Changing a minibinder against a phage protein from Burkholderiaceae

The site on this Burkholderiaceae phage protein posed a mixed chemical problem. Aspartates and exposed backbone groups, which need polar partners or water, lay beside leucine, valine and tryptophan side chains, which favor nonpolar cover. A binder had to accommodate both at close quarters.

The target sequence was: METTITVKGQLLDGVAYDDLVHVEFEIRPASVEDQLLALEDVAADSTDEDVDKGVHEARIRLAMVVRQIVSLGTIPREKISYAWLRHWLSPDDFDVLYQKSEEARKKRRALPKAGATF

The 94-residue starting binder was: DDFYDALLLSPESEEDFRRAFRYFVEAFRQGEMSRKELVRRLLQLLVMYRRFRRRRGENSRESAREFLREQFRASGLAEEGFSYEDLERAMFPQ

Folding the sequences together gives this model.
């Protein structure tokens, strides 16, 4: 359905895939399902040992943002994963994605209660 | 995915990028890497190079463009049928 709020942006560094560096993205607000899937994504990553609580929380935040990506250039959505981007997404680009994620959340929250007749 | 992926993720100097570039081109020449895979590897290298230069407060786009120009010429990629302009465009999409 076309009811999902999204926000567009551009990465600073971008991500190389196939024969292009991809920078243009579209991102949507987080859902509860995104939170659950992000926990699974981090847990499935076999590079973890016992890690600091703050590091774990940062990984969850990244995994959530990655789940919220609607598109990144022409990269197939199924290729866009936490396991891949934790290595190749720059910290500056994560900050860009995070800021646009927050913008999308605010945009959704700012929608008028159109059609409310009660 | 191996030694050179690790090198690009934790580079110490520009020489690390030059070594990786030379290695990828040589692997392509020896038939160990397809043309498509070479382009992918070079683009990833250039993204990491831009990141490396930006962390040092430098103009990363101009630095990466000059690095690509230098390495493209030094490696002889034009003789292999590659276009500098195509690689530059792929690195800096507009």

All structures and outcomes here were predicted by a model, and none was measured. Each variant was made from the best design so far, called the template, and compared with it. Changes always refer to the binder.

At the start, the binder's helix 3 ran across the target's D13 and D18 to V21, and reached its W88, S90 and D92. Binder helix 1 rested on the target's H87 and W88, while helix 5 met its L20 and V21.

With Q30R and A90G, predicted binding fell sharply. The binder's Q30, in helix 2, had made no stable contact, while its A90, in helix 5, had rested on the target's L20 and formed a backbone hydrogen bond with V21. The model could not place this variant reliably, so neither change could be singled out.

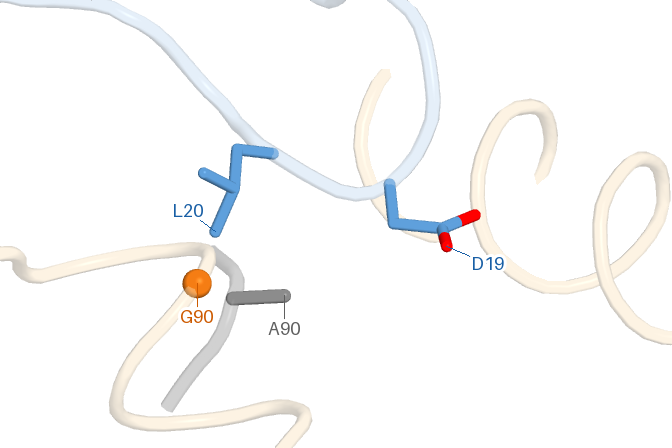
A90G near the target's D19 and L20, with the old side chain gray, the new one orange and target residues blue. In every panel, a dashed line is a polar contact in that particular model; the discussion ignores those that don't recur across predictions.

R40H, R73A and A90G gave a predicted improvement and became the template. In binder helix 3, R40 had only leaned on the target's D18, whereas H40 lay against Y17 and D18 and hydrogen bonded to the D18 backbone. A compact polar ring plausibly suited this loop, though its effect was not isolated. Binder position 73, in helix 4, made no stable contact either way. G90 lost the packing on the target's L20 but kept the bond to V21. Glycine was thus tolerated here, casting suspicion on Q30R in the previous variant.

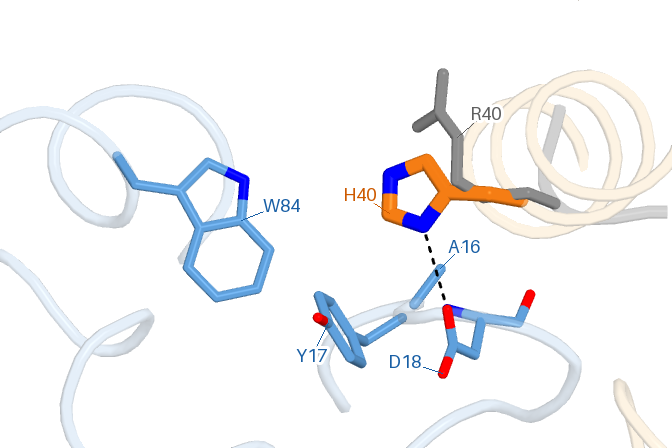
R40H with the target's A16, Y17, D18 and W84.

Consider D5E, R50N and R54M, which made modelled binding much worse. The binder's D5 had packed on the target's W88, and R50 had grazed its L12. Binder R54 had touched that leucine and formed salt bridges with the target's D13 and D92. No dependable pose emerged, but methionine cannot pair with carboxylates, so the lost charge was a reasonable suspect.

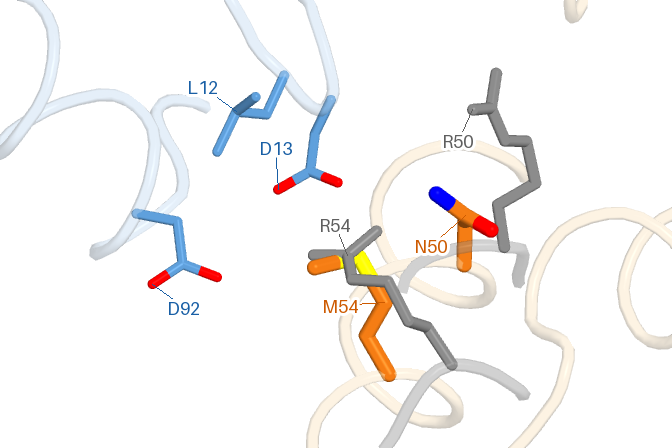
R54M and R50N with the target's L12, D13 and D92.

Under L9N and G90K, expected binding dropped steeply, and the placement became uncertain. The binder's L9 had covered the target's H87 and W88, aromatic rings that a small polar asparagine would shield less well. Lysine might also have crowded the spot where the binder's G90 bonded to the target's V21 backbone.

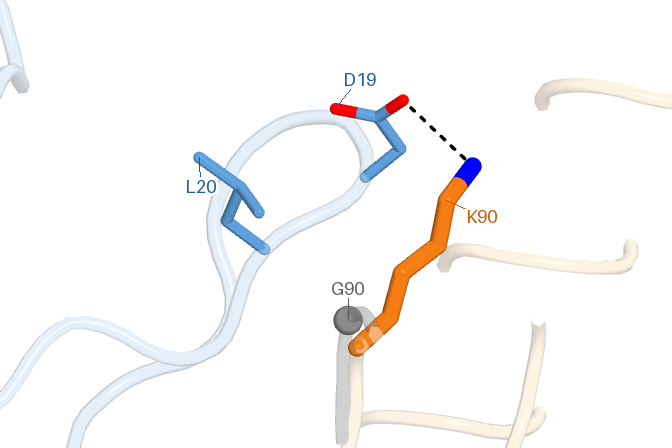
G90K with the target's D19 and L20.

L8A, L43E and R54K were a large predicted regression, with no trustworthy pose. The binder's L8 had only brushed the target's W88, but L43 had sat on its D19 and L20, where glutamate would put negative charge beside an aspartate and a hydrocarbon. K54 kept the charge, though perhaps not the reach that let arginine bridge the target's D13 and D92.

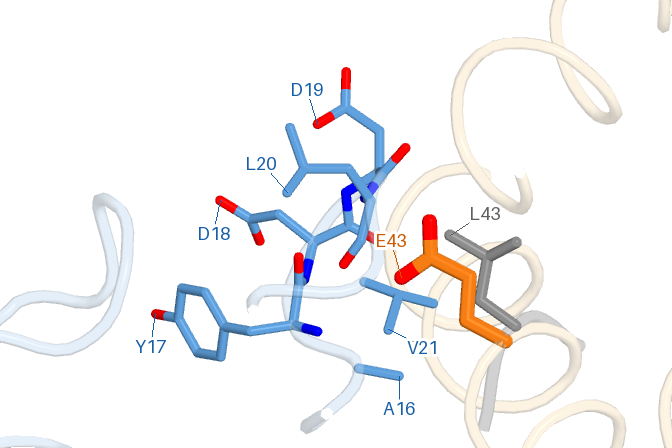
L43E with the target's A16 through V21.

Take P11L and R53K, which improved modelled binding and were carried into the template. Neither binder position, 11 in a loop or 53 in helix 3, held a stable contact before or after. Elsewhere, the binder's H40 and Q44 gained packing on the target's A16, and its M48 left the target's W88. The effect was presumably indirect, and the contacts did not establish a cause.

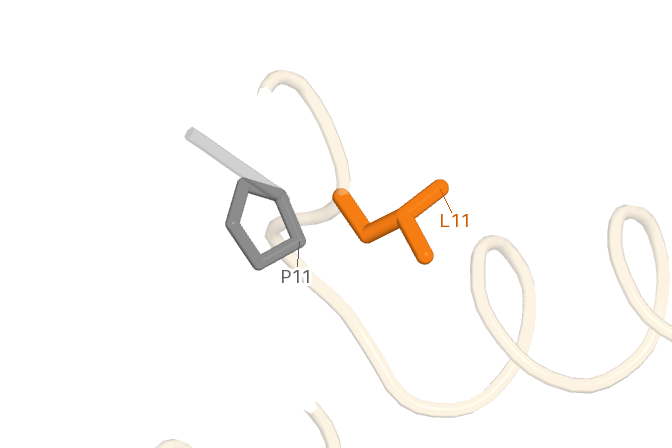
P11L, with no target residue close enough to be drawn.

With A6L, H40S and S75A, predicted binding went down. Binder positions 6 and 75 stayed clear of the target. H40 had packed on the target's A16 and Y17 and bonded to the D18 backbone, while serine merely skimmed A16 and D18. It was probably too short to do either job.

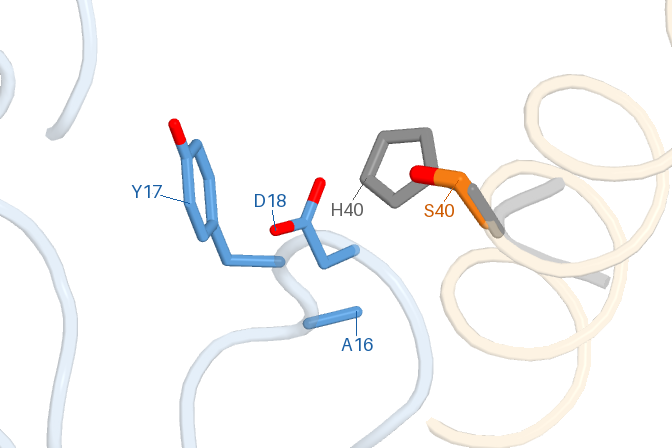
H40S with the target's A16, Y17 and D18.

H40I, Q44I and R54K fell far behind the template in the prediction and yielded no reliable pose. Isoleucine has no side-chain group to match the hydrogen bond from the binder's H40 to the target's D18 backbone. The variant also replaced the glutamine lying on the target's A16 and the arginine pairing with its D13 and D92, leaving several possible causes.

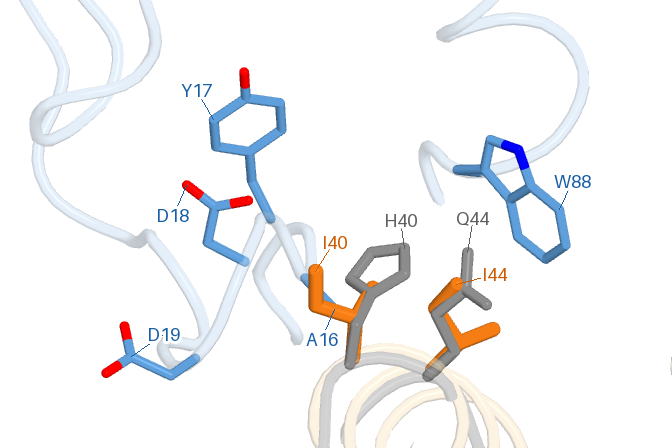
H40I and Q44I with the target's A16 through D19 and W88.

Consider Q44Y, R50L and P93V, which greatly weakened expected binding. The binder's Q44 had rested on the target's A16, where tyrosine may have fitted poorly. Leucine could not reproduce the side-chain hydrogen bond from binder R50 to the target's L12 backbone. P93, in the binder's tail, had only grazed the target's L20 and V21. Without a convincing pose, these explanations remained tentative.

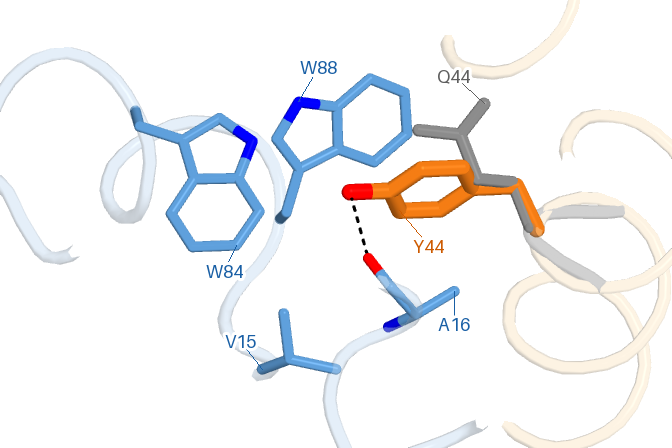
Q44Y with the target's V15, A16, W84 and W88.

Predicted binding plunged with D5R, Q44E and R54L, and the model settled on no clear arrangement. The charge was reversed where binder D5 had met the target's W88, an acid replaced the amide on its A16, and the salt bridges to its D13 and D92 became impossible. Adding an acid while removing that arginine seemed ill suited to an aspartate-rich site.

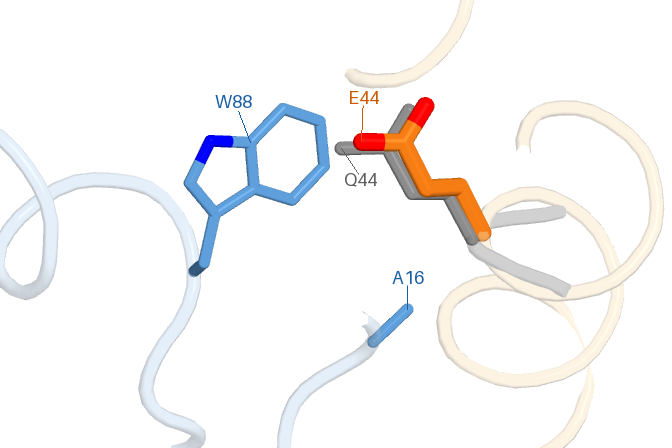
Q44E with the target's A16 and W88.

L43V and R50Q marked a large computed step back. The binder's L43 had spanned the target's D19, L20 and V21, whereas the shorter valine touched A16, D19 and L20 and missed V21. Binder Q50 lost the bond to the target's L12 backbone and only brushed D13. Binder H40 also lost the target's A16, although M48 regained its W88. Reduced reach at both changed positions was a plausible explanation.

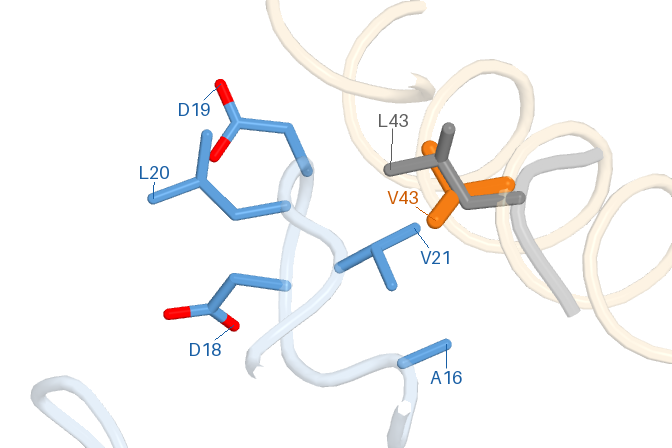
L43V with the target's A16 and D18 through V21.

Take Q44S and R51L, which left modelled binding far poorer and the pose unresolved. Serine offered less surface for the target's A16 than glutamine had. The binder's R51, in helix 3, had lain against the target's D13 and S90, polar neighbors that probably suited arginine better than leucine.

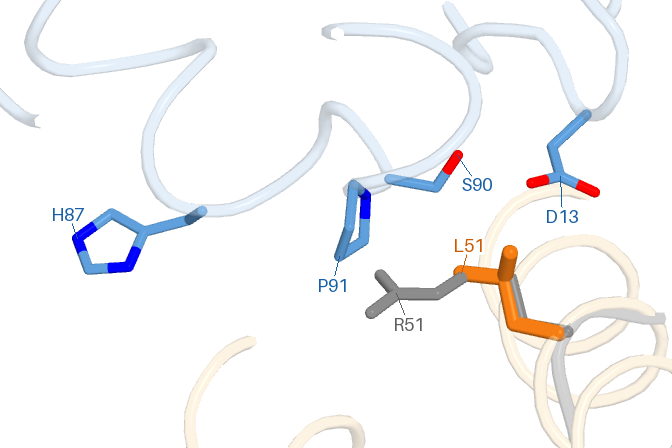
R51L with the target's D13, H87, S90 and P91.

With H40N, Q44K and R51E, expected binding declined severely, and no credible complex formed in the model. The variant removed the binder's ring from the target's A16 and Y17 and put a charge where Q44 had met A16. It also swapped the arginine beside the target's D13 for an acid, which could have been repelled.

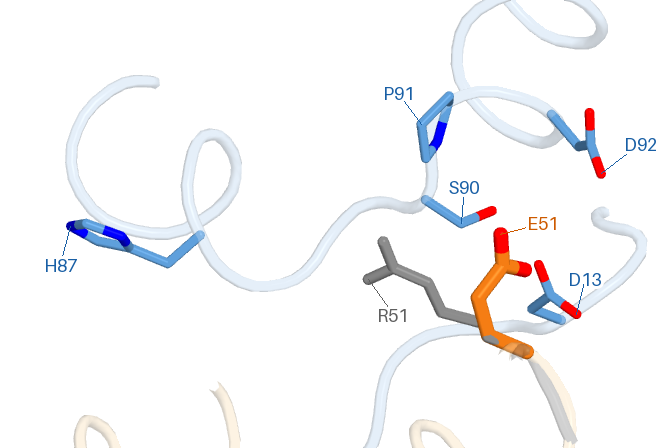
R51E with the target's D13, H87, S90, P91 and D92.

F21W, Y23L and E32R were a predicted advance and became the new template. Binder positions 21 and 23, in helix 2, and 32, in a loop, had no lasting target contact in either form. Binder R50 now packed on the target's D13 and bonded to its backbone, having previously bonded to that of L12. Altered internal packing or a more positive net charge might have helped, but the contacts could not settle it.

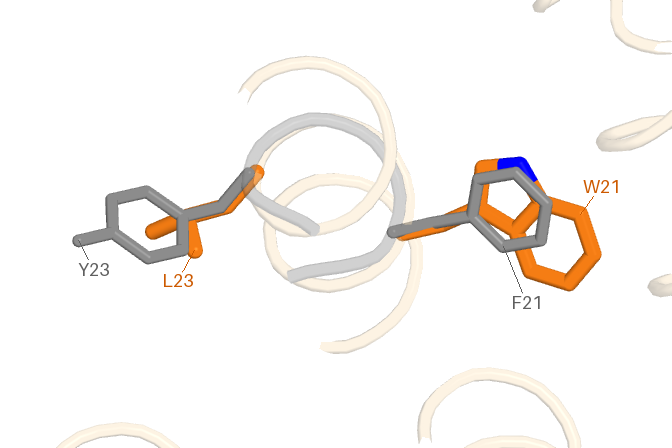
F21W and Y23L, with no target residue close enough to be drawn.

Consider H40V and R50V, which heavily reduced computed binding. The binder's V40 still packed on the target's A16, Y17 and D18, but lacked histidine's bond to the D18 backbone. Binder V50 hardly reached the target's D13 and lost that backbone bond too. Nonpolar contact apparently could not make up for the pair of missing hydrogen bonds.

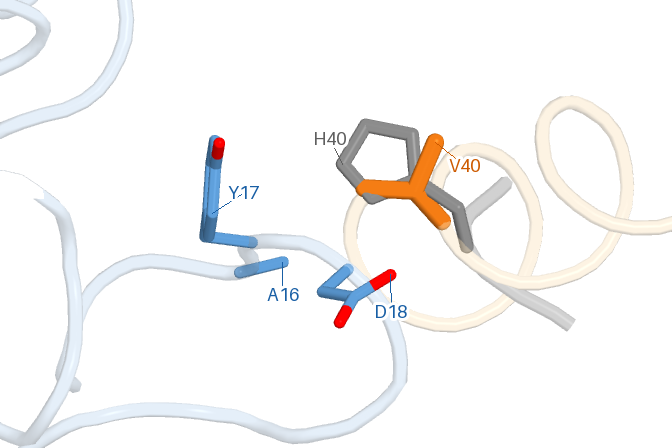
H40V with the target's A16, Y17 and D18.

Under L43I, R50K and R54K, predicted binding sank a long way, with no dependable placement. The binder's L43 had covered the target's D19 to V21, and both arginines had engaged its D13. All three swaps preserved chemical class, which suggested that shape mattered at one or more positions. Isoleucine branches closer to the backbone than leucine, and lysine lacks arginine's broad hydrogen-bonding end.

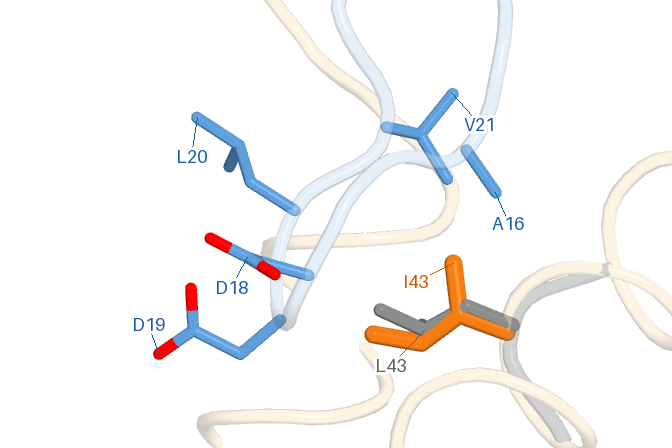
L43I with the target's A16 and D18 through V21.

L9E, R89K and Q94N were a predicted regression. The binder's E9 gained a hydrogen bond to the target's H87 but gave up leucine's packing on H87 and W88, apparently a poor trade. Binder position 89 still just grazed the target's L20, and position 94 lost a faint contact with its Q10.

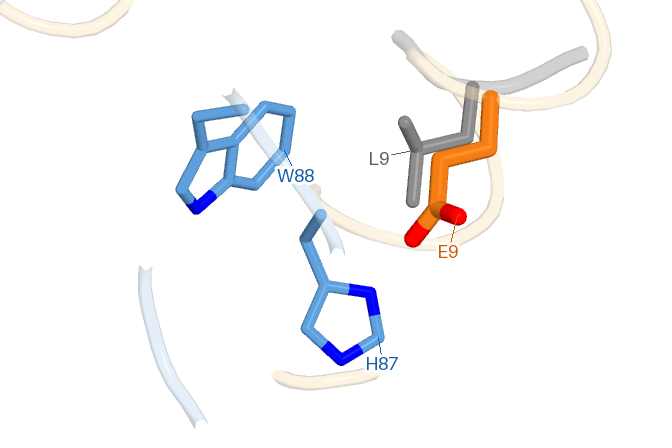
L9E with the target's H87 and W88.

Take H40Y, L43K and Q94Y, which made modelled binding much weaker. The binder's Y40 kept the packing on the target's A16 and Y17 but not the bond to D18. Binder K43 bonded to the target's D19 backbone while abandoning L20 and V21, and Y94 still only brushed its Q10. Binder M91 gained contact with the target's V21, but G90 lost its backbone bond there. The new contacts seemingly did not repay these losses.

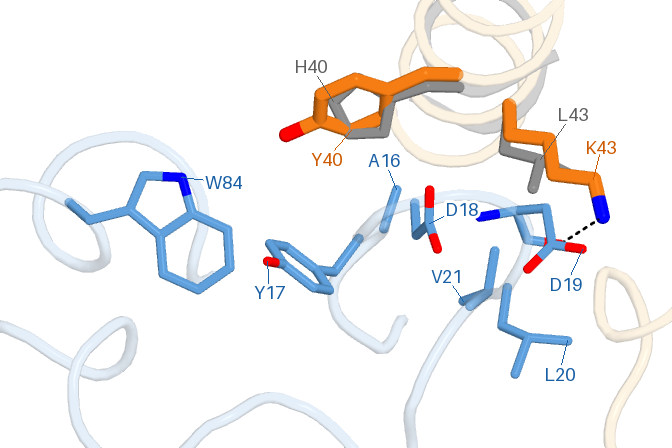
L43K and H40Y with the target's A16 through V21 and W84.

The best design overall carried P11L, F21W, Y23L, E32R, R40H, R53K, R73A and A90G. It was predicted to bind far better than the start, with a confidently modelled interface.

Its sequence was: DDFYDALLLSLESEEDFRRAWRLFVEAFRQGRMSRKELVHRLLQLLVMYRRFKRRRGENSRESAREFLREQFAASGLAEEGFSYEDLERGMFPQ

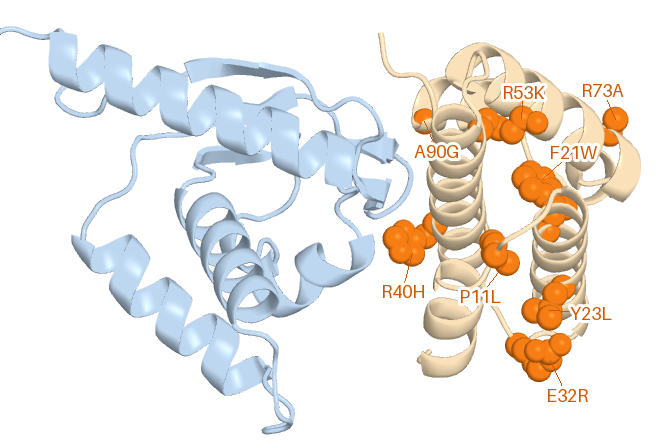
The final complex, with the target pale blue, the binder pale orange and side chains that differ from the start as orange spheres.

Because changes came in groups, the preferences at single positions were inferences. The predictions favored a binder whose helix 3 carried most of the interface. That meant histidine at 40 to cover the target's A16 and Y17 and bond to its D18 backbone, leucine at 43 to span its D19 to V21, and glutamine at 44 on its A16. Arginines at binder positions 50, 51 and 54 surrounded the target's D13, supplying a backbone hydrogen bond, packing and a salt bridge respectively. The binder's V39 and V47 added cover on the target's D19 and V21.

On the flanks, the predictions favored leucine at binder position 9 over the target's H87 and W88, with D5 and L8 also on W88, and a small residue at 90 whose backbone could pair with the target's V21. They disfavored variants with polar or charged replacements for binder L9 or L43, a branched valine or isoleucine at 43, acids at 44 or 51, or the loss of H40 or those arginines, even to lysine at 50 or 54. Every predicted gain kept the leucines and arginines at those interface positions and included changes away from the contact surface.